Side-chain swaps in a nanobody against a Saprospirales CRISPR-associated protein

The starting design is a 115-residue nanobody that sits against a CRISPR-associated protein from Saprospirales, possibly a single domain of it. Every structure and every effect on binding here comes from a computer prediction, and none is measured.

Target sequence: MLLNLTNHPSPRWSDKQLAAANDQFGGVQDLPFPNIPSGATTEEVDALAEEYLQKVTEAAPAAVLLQGEFTFVYALTARLQAQGVAVVVGTSERNVEERDGKKIVQFDFVQFRAYPSTSKQKAST

Starting binder: QLQLVESGGGLVQAGGSMRLSCAASRNSDVYLMGWHRQAPGKQRELVAKILRDGIYYADSVKGRFTISRDNTKNTVYLQMNSLKVEDTAVYYCAAFLPFAIRAYWGQGTQVTVSS

A model of the two together, with the target as the first chain:
């Protein structure tokens, strides 16, 4: 399954996004994104990333969808990639529709895209 | 390219046992292997998975099913005991390589539990 570590719970996802998670990862499980206080230090964010690494490990996901506060996302992504876990974001396109004479801006899911790894990793061939 | 070949499905009476096998086409450093199932009219669901660091079961099969891996044969097994009619489904083997964003899937094997 895909572990959804974002502020967008999976029951609120589009059918397209849910179908993509089911097709690629065999399902989705939610883990709410933590609150990152604006006054938190680098060390506090790093410690929280270590805590969440443990939560992710317990869920044993195929991949993690990780979107939110940049410093936490960076710290946790580094830890997950060190363990060979794929970390992804959901990409979307901005679409404009007219409804009842008004322009409506919608963001449509496109794909799960992986964070590139900066480490050289051996993949099975 | 990794290929998964499943075997062991069929018809079994409720309360019976069955073992599924999934052979990988090569000796790969697989991050995660597991079994999923899809009953008619339902979404595919996780049954069991195995990683280097542990084994996980869905609540509906805990204590009845056992996943194991033969390190020498690139094969994962699902031992299914105390089978129930609700265990009737197509069972799919899945494997994720490190950093993969898409599983490799087997073709599926039918398990039918009769009352």
């Amino acid at each position: 399954m895909l572990l959804n570590l974002t502020n967008h719970p999976s029951p609120r996802w589009s059918d397209k996004q849910l179908a993509a998670a089911n097709d690629q990862f065999g399902g989705v499980q939610d883990l709410p994104f933590p609150n990152i206080p604006s006054g938190a230090t680098t060390e506090e964010v790093d410690a929280l990333a270590e805590e969440y690494l443990q939560k992710v490990t317990e869920a044993a996901p195929a991949a993690v969808l990780l979107q939110g506060e940049f410093t936490f996302v960076y710290a946790l992504t580094a830890r997950l990639q060190a363990q060979g876990v794929a970390v992804v974001v959901g990409t979307s396109e901005r679409n404009v529709e007219e409804r009842d004479g008004k322009k409506i801006v919608q963001f449509d899911f496109v794909q799960f895209r992986a964070y590139p790894s900066t480490s050289k990793q051996k993949a099975s061939t | 390219q990794l290929q998964l070949v499943e075997s062991g499905g069929g018809l079994v009476q409720a309360g019976g046992s069955m073992r599924l096998s999934c052979a990988a086409s090569r000796n790969s450093d697989v991050y995660l292997m597991g079994w999923h199932r899809q009953a008619p009219g339902k979404q595919r669901e996780l049954v069991a998975k195995i990683l280097r660091d542990g084994i996980y079961y869905a609540d509906s099969v805990k204590g009845r099913f056992t996943i194991s891996r033969d390190n020498t044969k690139n094969t994962v097994y699902l031992q299914m005991n105390s089978l129930k009619v609700e265990d009737t489904a197509v069972y799919y083997c899945a494997a994720f390589l490190p950093f993969a964003i898409r599983a490799y899937w087997g073709q599926g094997t039918q398990v039918t539990v009769s009352s």

Residues are numbered sequentially along each chain, without an antibody numbering scheme. In the binder's CDR1, Y31 hydrogen-bonds to the backbone of target P61 and rests against A62 and V85. In CDR2, K49 bonds to the backbone of target A59 and A60, and L51 also touches A60.

CDR3 supplies most of the other contacts. F96 lies against target F25 and A62, while F99 meets target Q81, G84 and Q121. I101 and A103 bond through their backbones to target Q24, and R102 forms a salt bridge with target D23. From the framework, W105 leans on target G26. All swaps are in the binder, and each mutant is compared with the incumbent, the best design so far.

1. What does F96W do in CDR3? Prediction: the mutant comes out ahead and becomes the incumbent. Tryptophan keeps the packing against target F25 and A62 and adds a hydrogen bond to the backbone of Q24. Its ring NH, a donor that phenylalanine lacks, probably accounts for the gain.

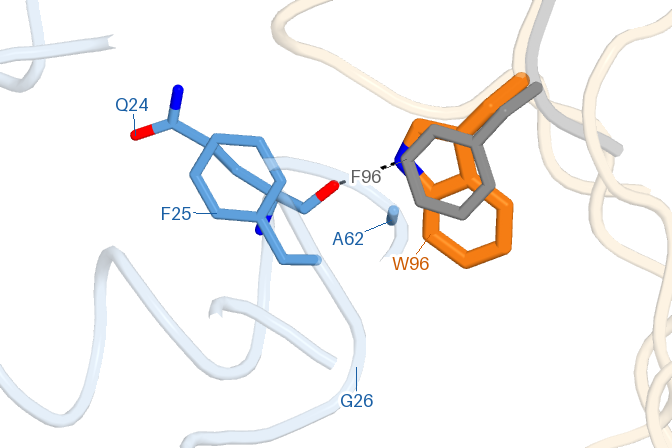
F96W, with the old side chain in gray, the new one in orange and target Q24, F25, G26 and A62 in blue. In every panel, a dashed line is a polar contact in that particular model; the description keeps to bonds found in a majority of the models.

2. How does K49F fare in CDR2? Prediction: it falls far behind. Lysine donates a hydrogen bond to the backbone of target A60, which phenylalanine cannot do, and the mutant has no reliable placement on the target.

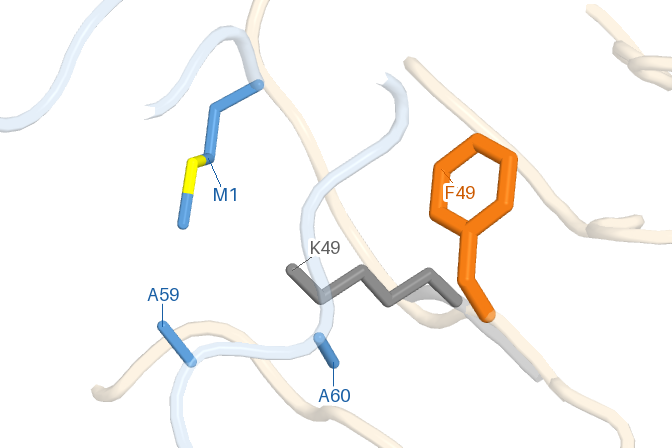
K49F beside target M1, A59 and A60.

3. What follows from F99L in CDR3? Prediction: the mutant is expected to bind much more tightly, and L99 joins W96 in the incumbent. Leucine retains the packing on target Q81 and G84 and the backbone bond to G84, shedding a contact with S119. The smaller side chain may simply fit this spot more comfortably.

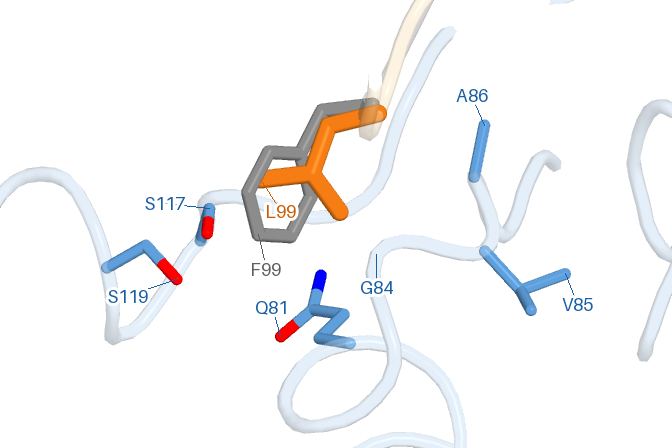
F99L with target Q81, G84 and S119.

4. What happens with K49Y? Prediction: much weaker binding. Tyrosine bonds to the backbone of target M1 and F25 instead of A59 and A60, while binder W96, R102 and A103 lose contacts with target Q24. The bulky ring seems to shift the interface.

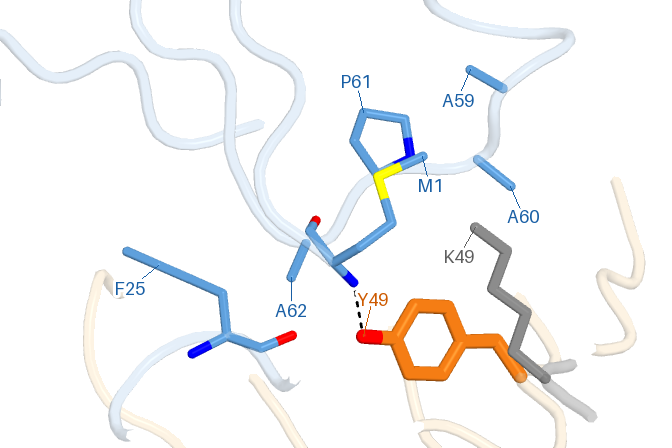
K49Y among target M1, F25, A59 and A60.

5. How does L99D compare? Prediction: it lands far behind, with no dependable bound structure. A short, charged aspartate is probably a poor substitute where leucine lies against target Q81 and G84, since covering a carboxylate strips away its water.

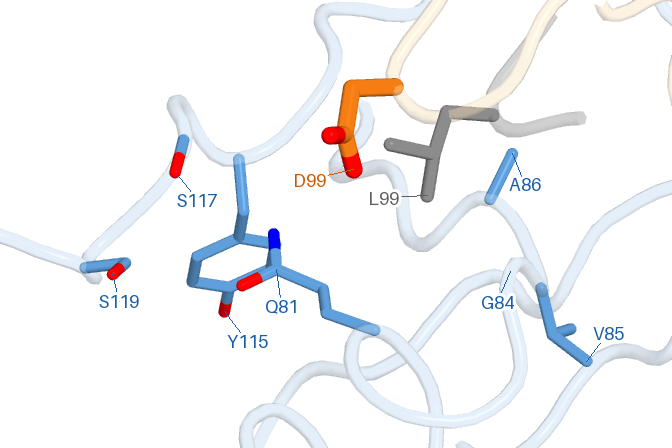
L99D near target Q81, G84 and V85.

6. What is the effect of K49L? Prediction: the mutant binds far more weakly in the model, and its position is uncertain. Leucine offers hydrocarbon bulk but has nothing to replace the amine that bonds to the backbone of target A59 and A60.

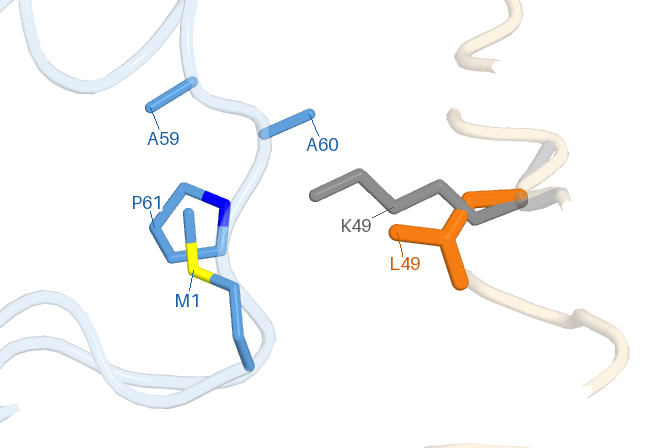
K49L laid onto the earlier design's pose, with target A59 and A60.

7. Where does P98G in CDR3 rank? Prediction: far behind, without a clear docking arrangement. Proline only grazes target G84, so lost contact explains little. Its rigid ring may hold the loop in a shape that flexible glycine cannot maintain.

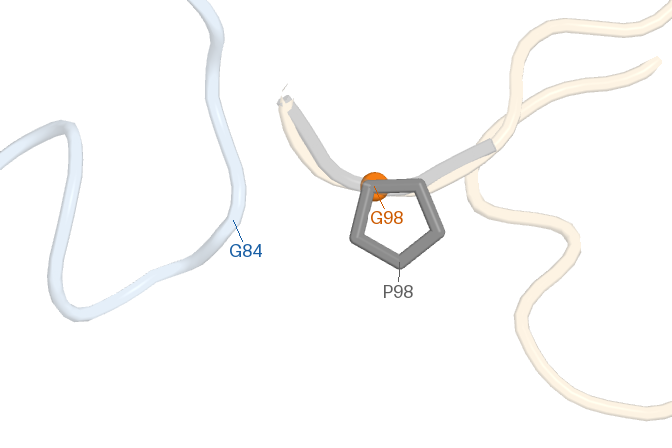
P98G next to target G84.

8. What does Y31P do in CDR1? Prediction: binding is much weaker, and no trustworthy complex emerges. Proline removes the side chain that bonds to target P61 and covers A62 and V85, and it may also bend the loop.

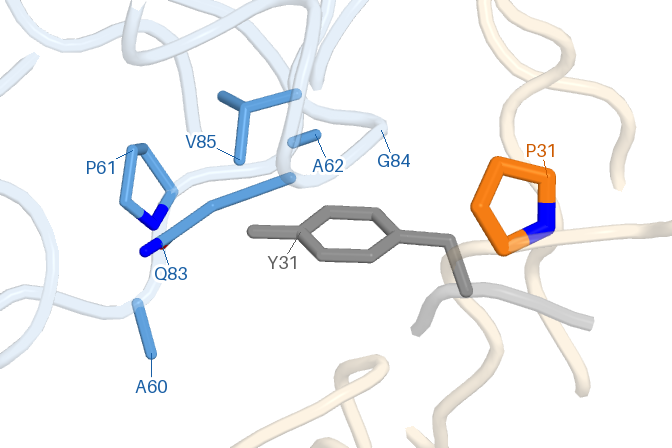
Y31P with target P61, A62 and V85.

9. How does the neighbouring swap L32N fare? Prediction: it comes out far behind and cannot be placed with confidence. Leucine makes only glancing contact with target A60, P61 and A62, so its role may be to support the binder's own loops.

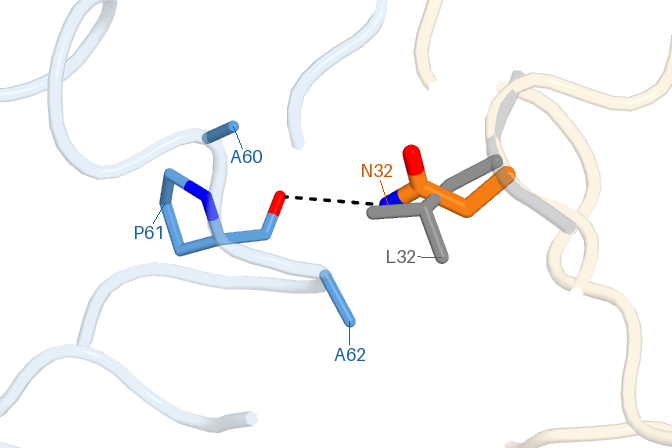
L32N beside target A60, P61 and A62.

10. What comes of L99R? Prediction: far weaker binding. Arginine keeps both the packing on target Q81 and G84 and the backbone bond, so the contacts do not explain the drop. Its charge or length may be responsible.

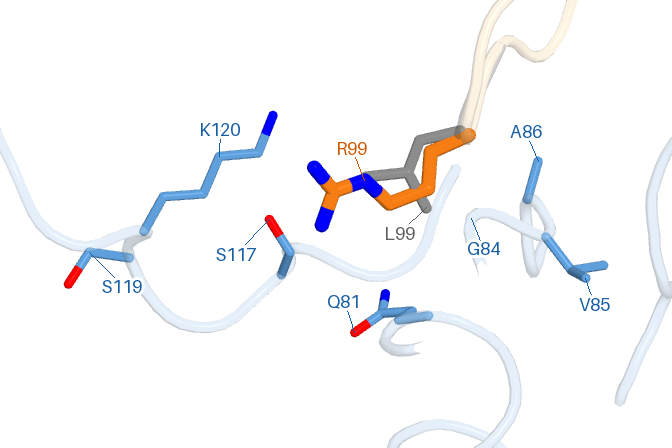
L99R near target Q81, G84 and K120.

11. How does Y31L compare? Prediction: the mutant finishes far behind, with its orientation unresolved. Leucine is hydrophobic enough for target A62 and V85, but it lacks tyrosine's flat ring and the hydroxyl that can reach the backbone of P61. Either loss could matter.

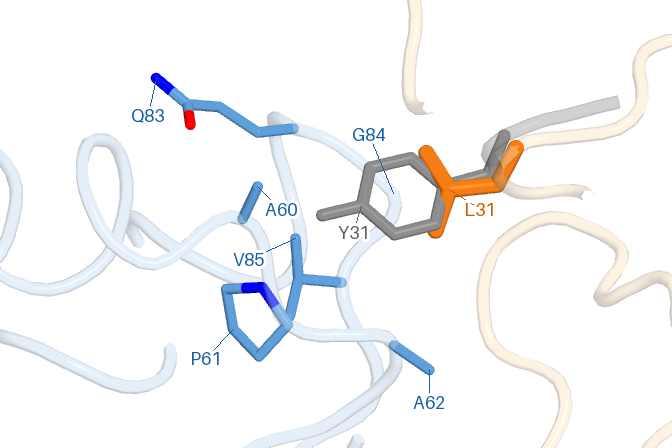
Y31L alongside target P61, A62 and V85.

12. What happens with W96Q? Prediction: it is expected to bind much more weakly, and it finds no convincing seat on the target. Glutamine could in principle donate a hydrogen bond to target Q24, which suggests that aromatic packing on F25 and A62 is central to this position.

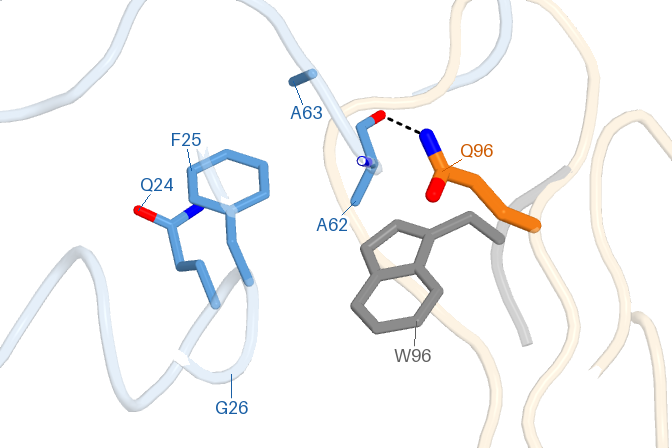
W96Q with target Q24, F25 and A62.

13. Where does L99V rank? Prediction: a long way behind, with no reliable bound arrangement. Valine is shorter than leucine and branches next to the backbone, so it may fail to reach target Q81 or may strain the backbone bond to G84.

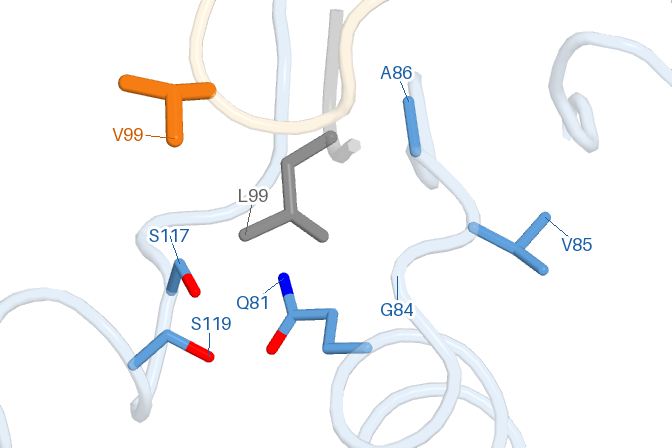
L99V laid onto the earlier design's pose, with target Q81 and G84.

14. What is the effect of Y31N? Prediction: much weaker binding and an ill-defined complex. Asparagine can form hydrogen bonds, but it is probably too short to reach target P61 while covering A62 and V85 as tyrosine does.

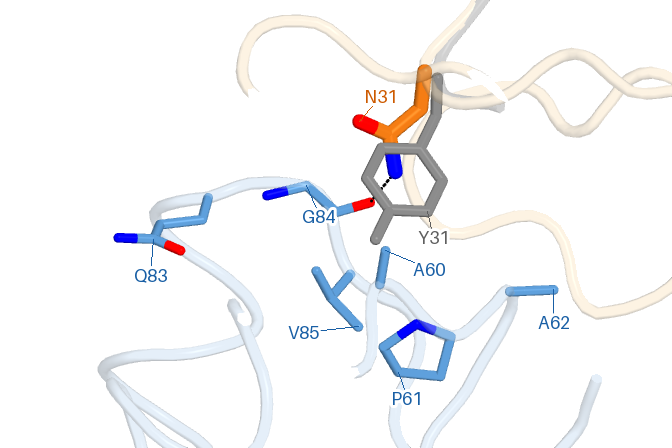
Y31N near target P61, A62 and V85.

15. What does R102Q do in CDR3? Prediction: it comes out ahead, and Q102 is carried forward with W96 and L99. Both side chains rest on target Q24, and the starting salt bridge to D23 is already absent before this swap. The contacts leave the gain unexplained, though dropping an unpaired charge may help.

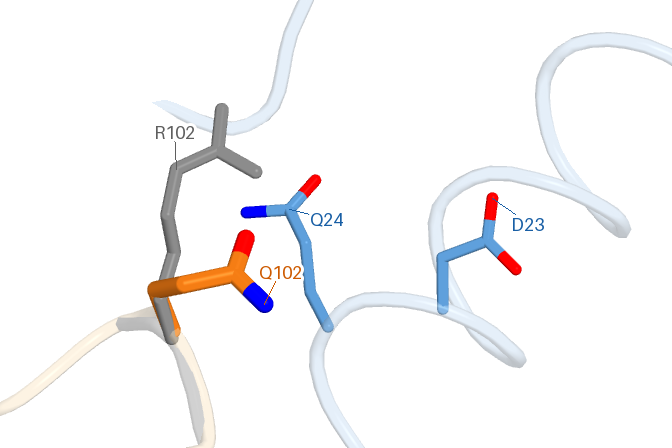
R102Q beside target D23 and Q24.

16. How does K49V fare? Prediction: it drops far behind. Valine merely brushes target A60 and forfeits lysine's bonds to the target backbone. Elsewhere, binder H36 gains contact with target G26 and binder Q43 bonds to target N22, but binder I101 leaves target V88 and binder A103 loses its bond to target Q24. The nanobody appears to settle into a less favorable position.

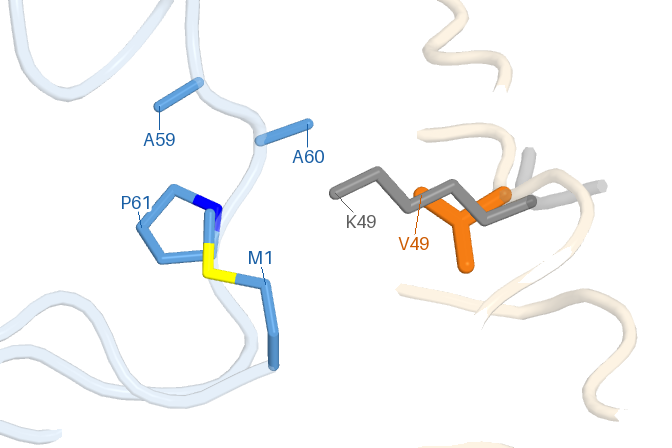
K49V with target A59, A60 and P61.

17. What follows from L32Y? Prediction: the mutant binds far more weakly, and its placement is doubtful. Leucine scarcely meets target A60, P61 and A62. Since both a small polar residue and a large aromatic one lose here, its size and nonpolar character probably both count.

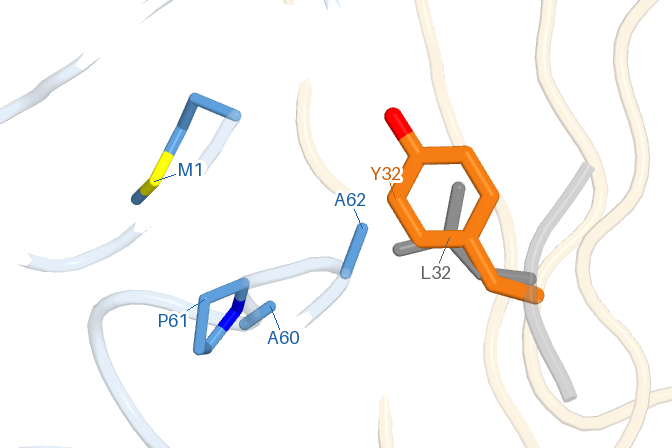
L32Y near target A60, P61 and A62.

18. How does L99H compare? Prediction: it comes out about level, so the incumbent keeps L99. Histidine preserves the contacts with target Q81 and G84, including the backbone bond, and also reaches Q121. Binder Q102 gains a bond to the backbone of target D23, yet these additions bring no clear advantage.

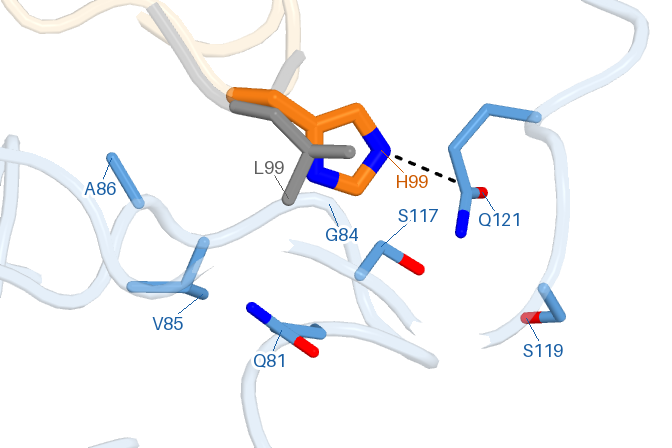
L99H among target Q81, G84 and Q121.

The best design overall carries F96W, F99L and R102Q. It is predicted to bind much more tightly than the start, and its interface is modelled with confidence.

Final binder: QLQLVESGGGLVQAGGSMRLSCAASRNSDVYLMGWHRQAPGKQRELVAKILRDGIYYADSVKGRFTISRDNTKNTVYLQMNSLKVEDTAVYYCAAWLPLAIQAYWGQGTQVTVSS

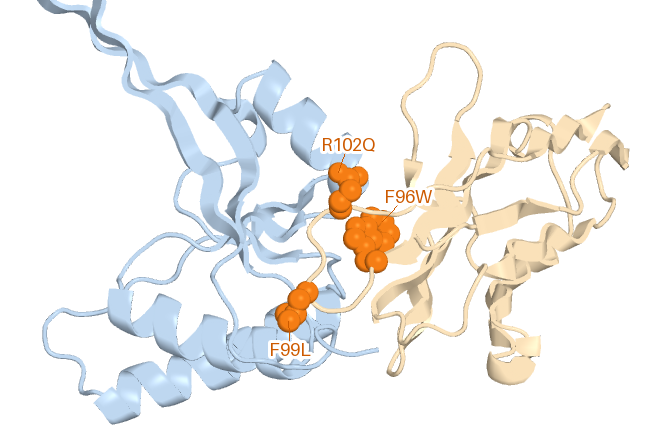
The whole final complex, with the target in pale blue, the binder in pale orange and the side chains that differ from the start as orange spheres.

The predictions favor a binder that hydrogen-bonds to this target's exposed backbone while covering the nonpolar surface beside it. Binder positions 31, 49, 96 and 99 carry much of that work. Position 31 favors tyrosine over proline, leucine or asparagine for meeting target P61, A62 and V85. Position 49 favors lysine, which reaches the backbone of target A59 and A60, over every aromatic or aliphatic replacement tried. Position 96 favors an aromatic ring against target F25 and A62, preferably tryptophan with its bond to Q24.

At binder position 99, facing target Q81 and G84, the predictions favor a medium-sized, largely uncharged side chain such as leucine or histidine. Phenylalanine, valine, aspartate and arginine are best avoided there. At position 102, glutamine is preferred to arginine. The predictions also favor keeping binder L32 and P98, which make little contact with the target but are costly to replace in every swap tried.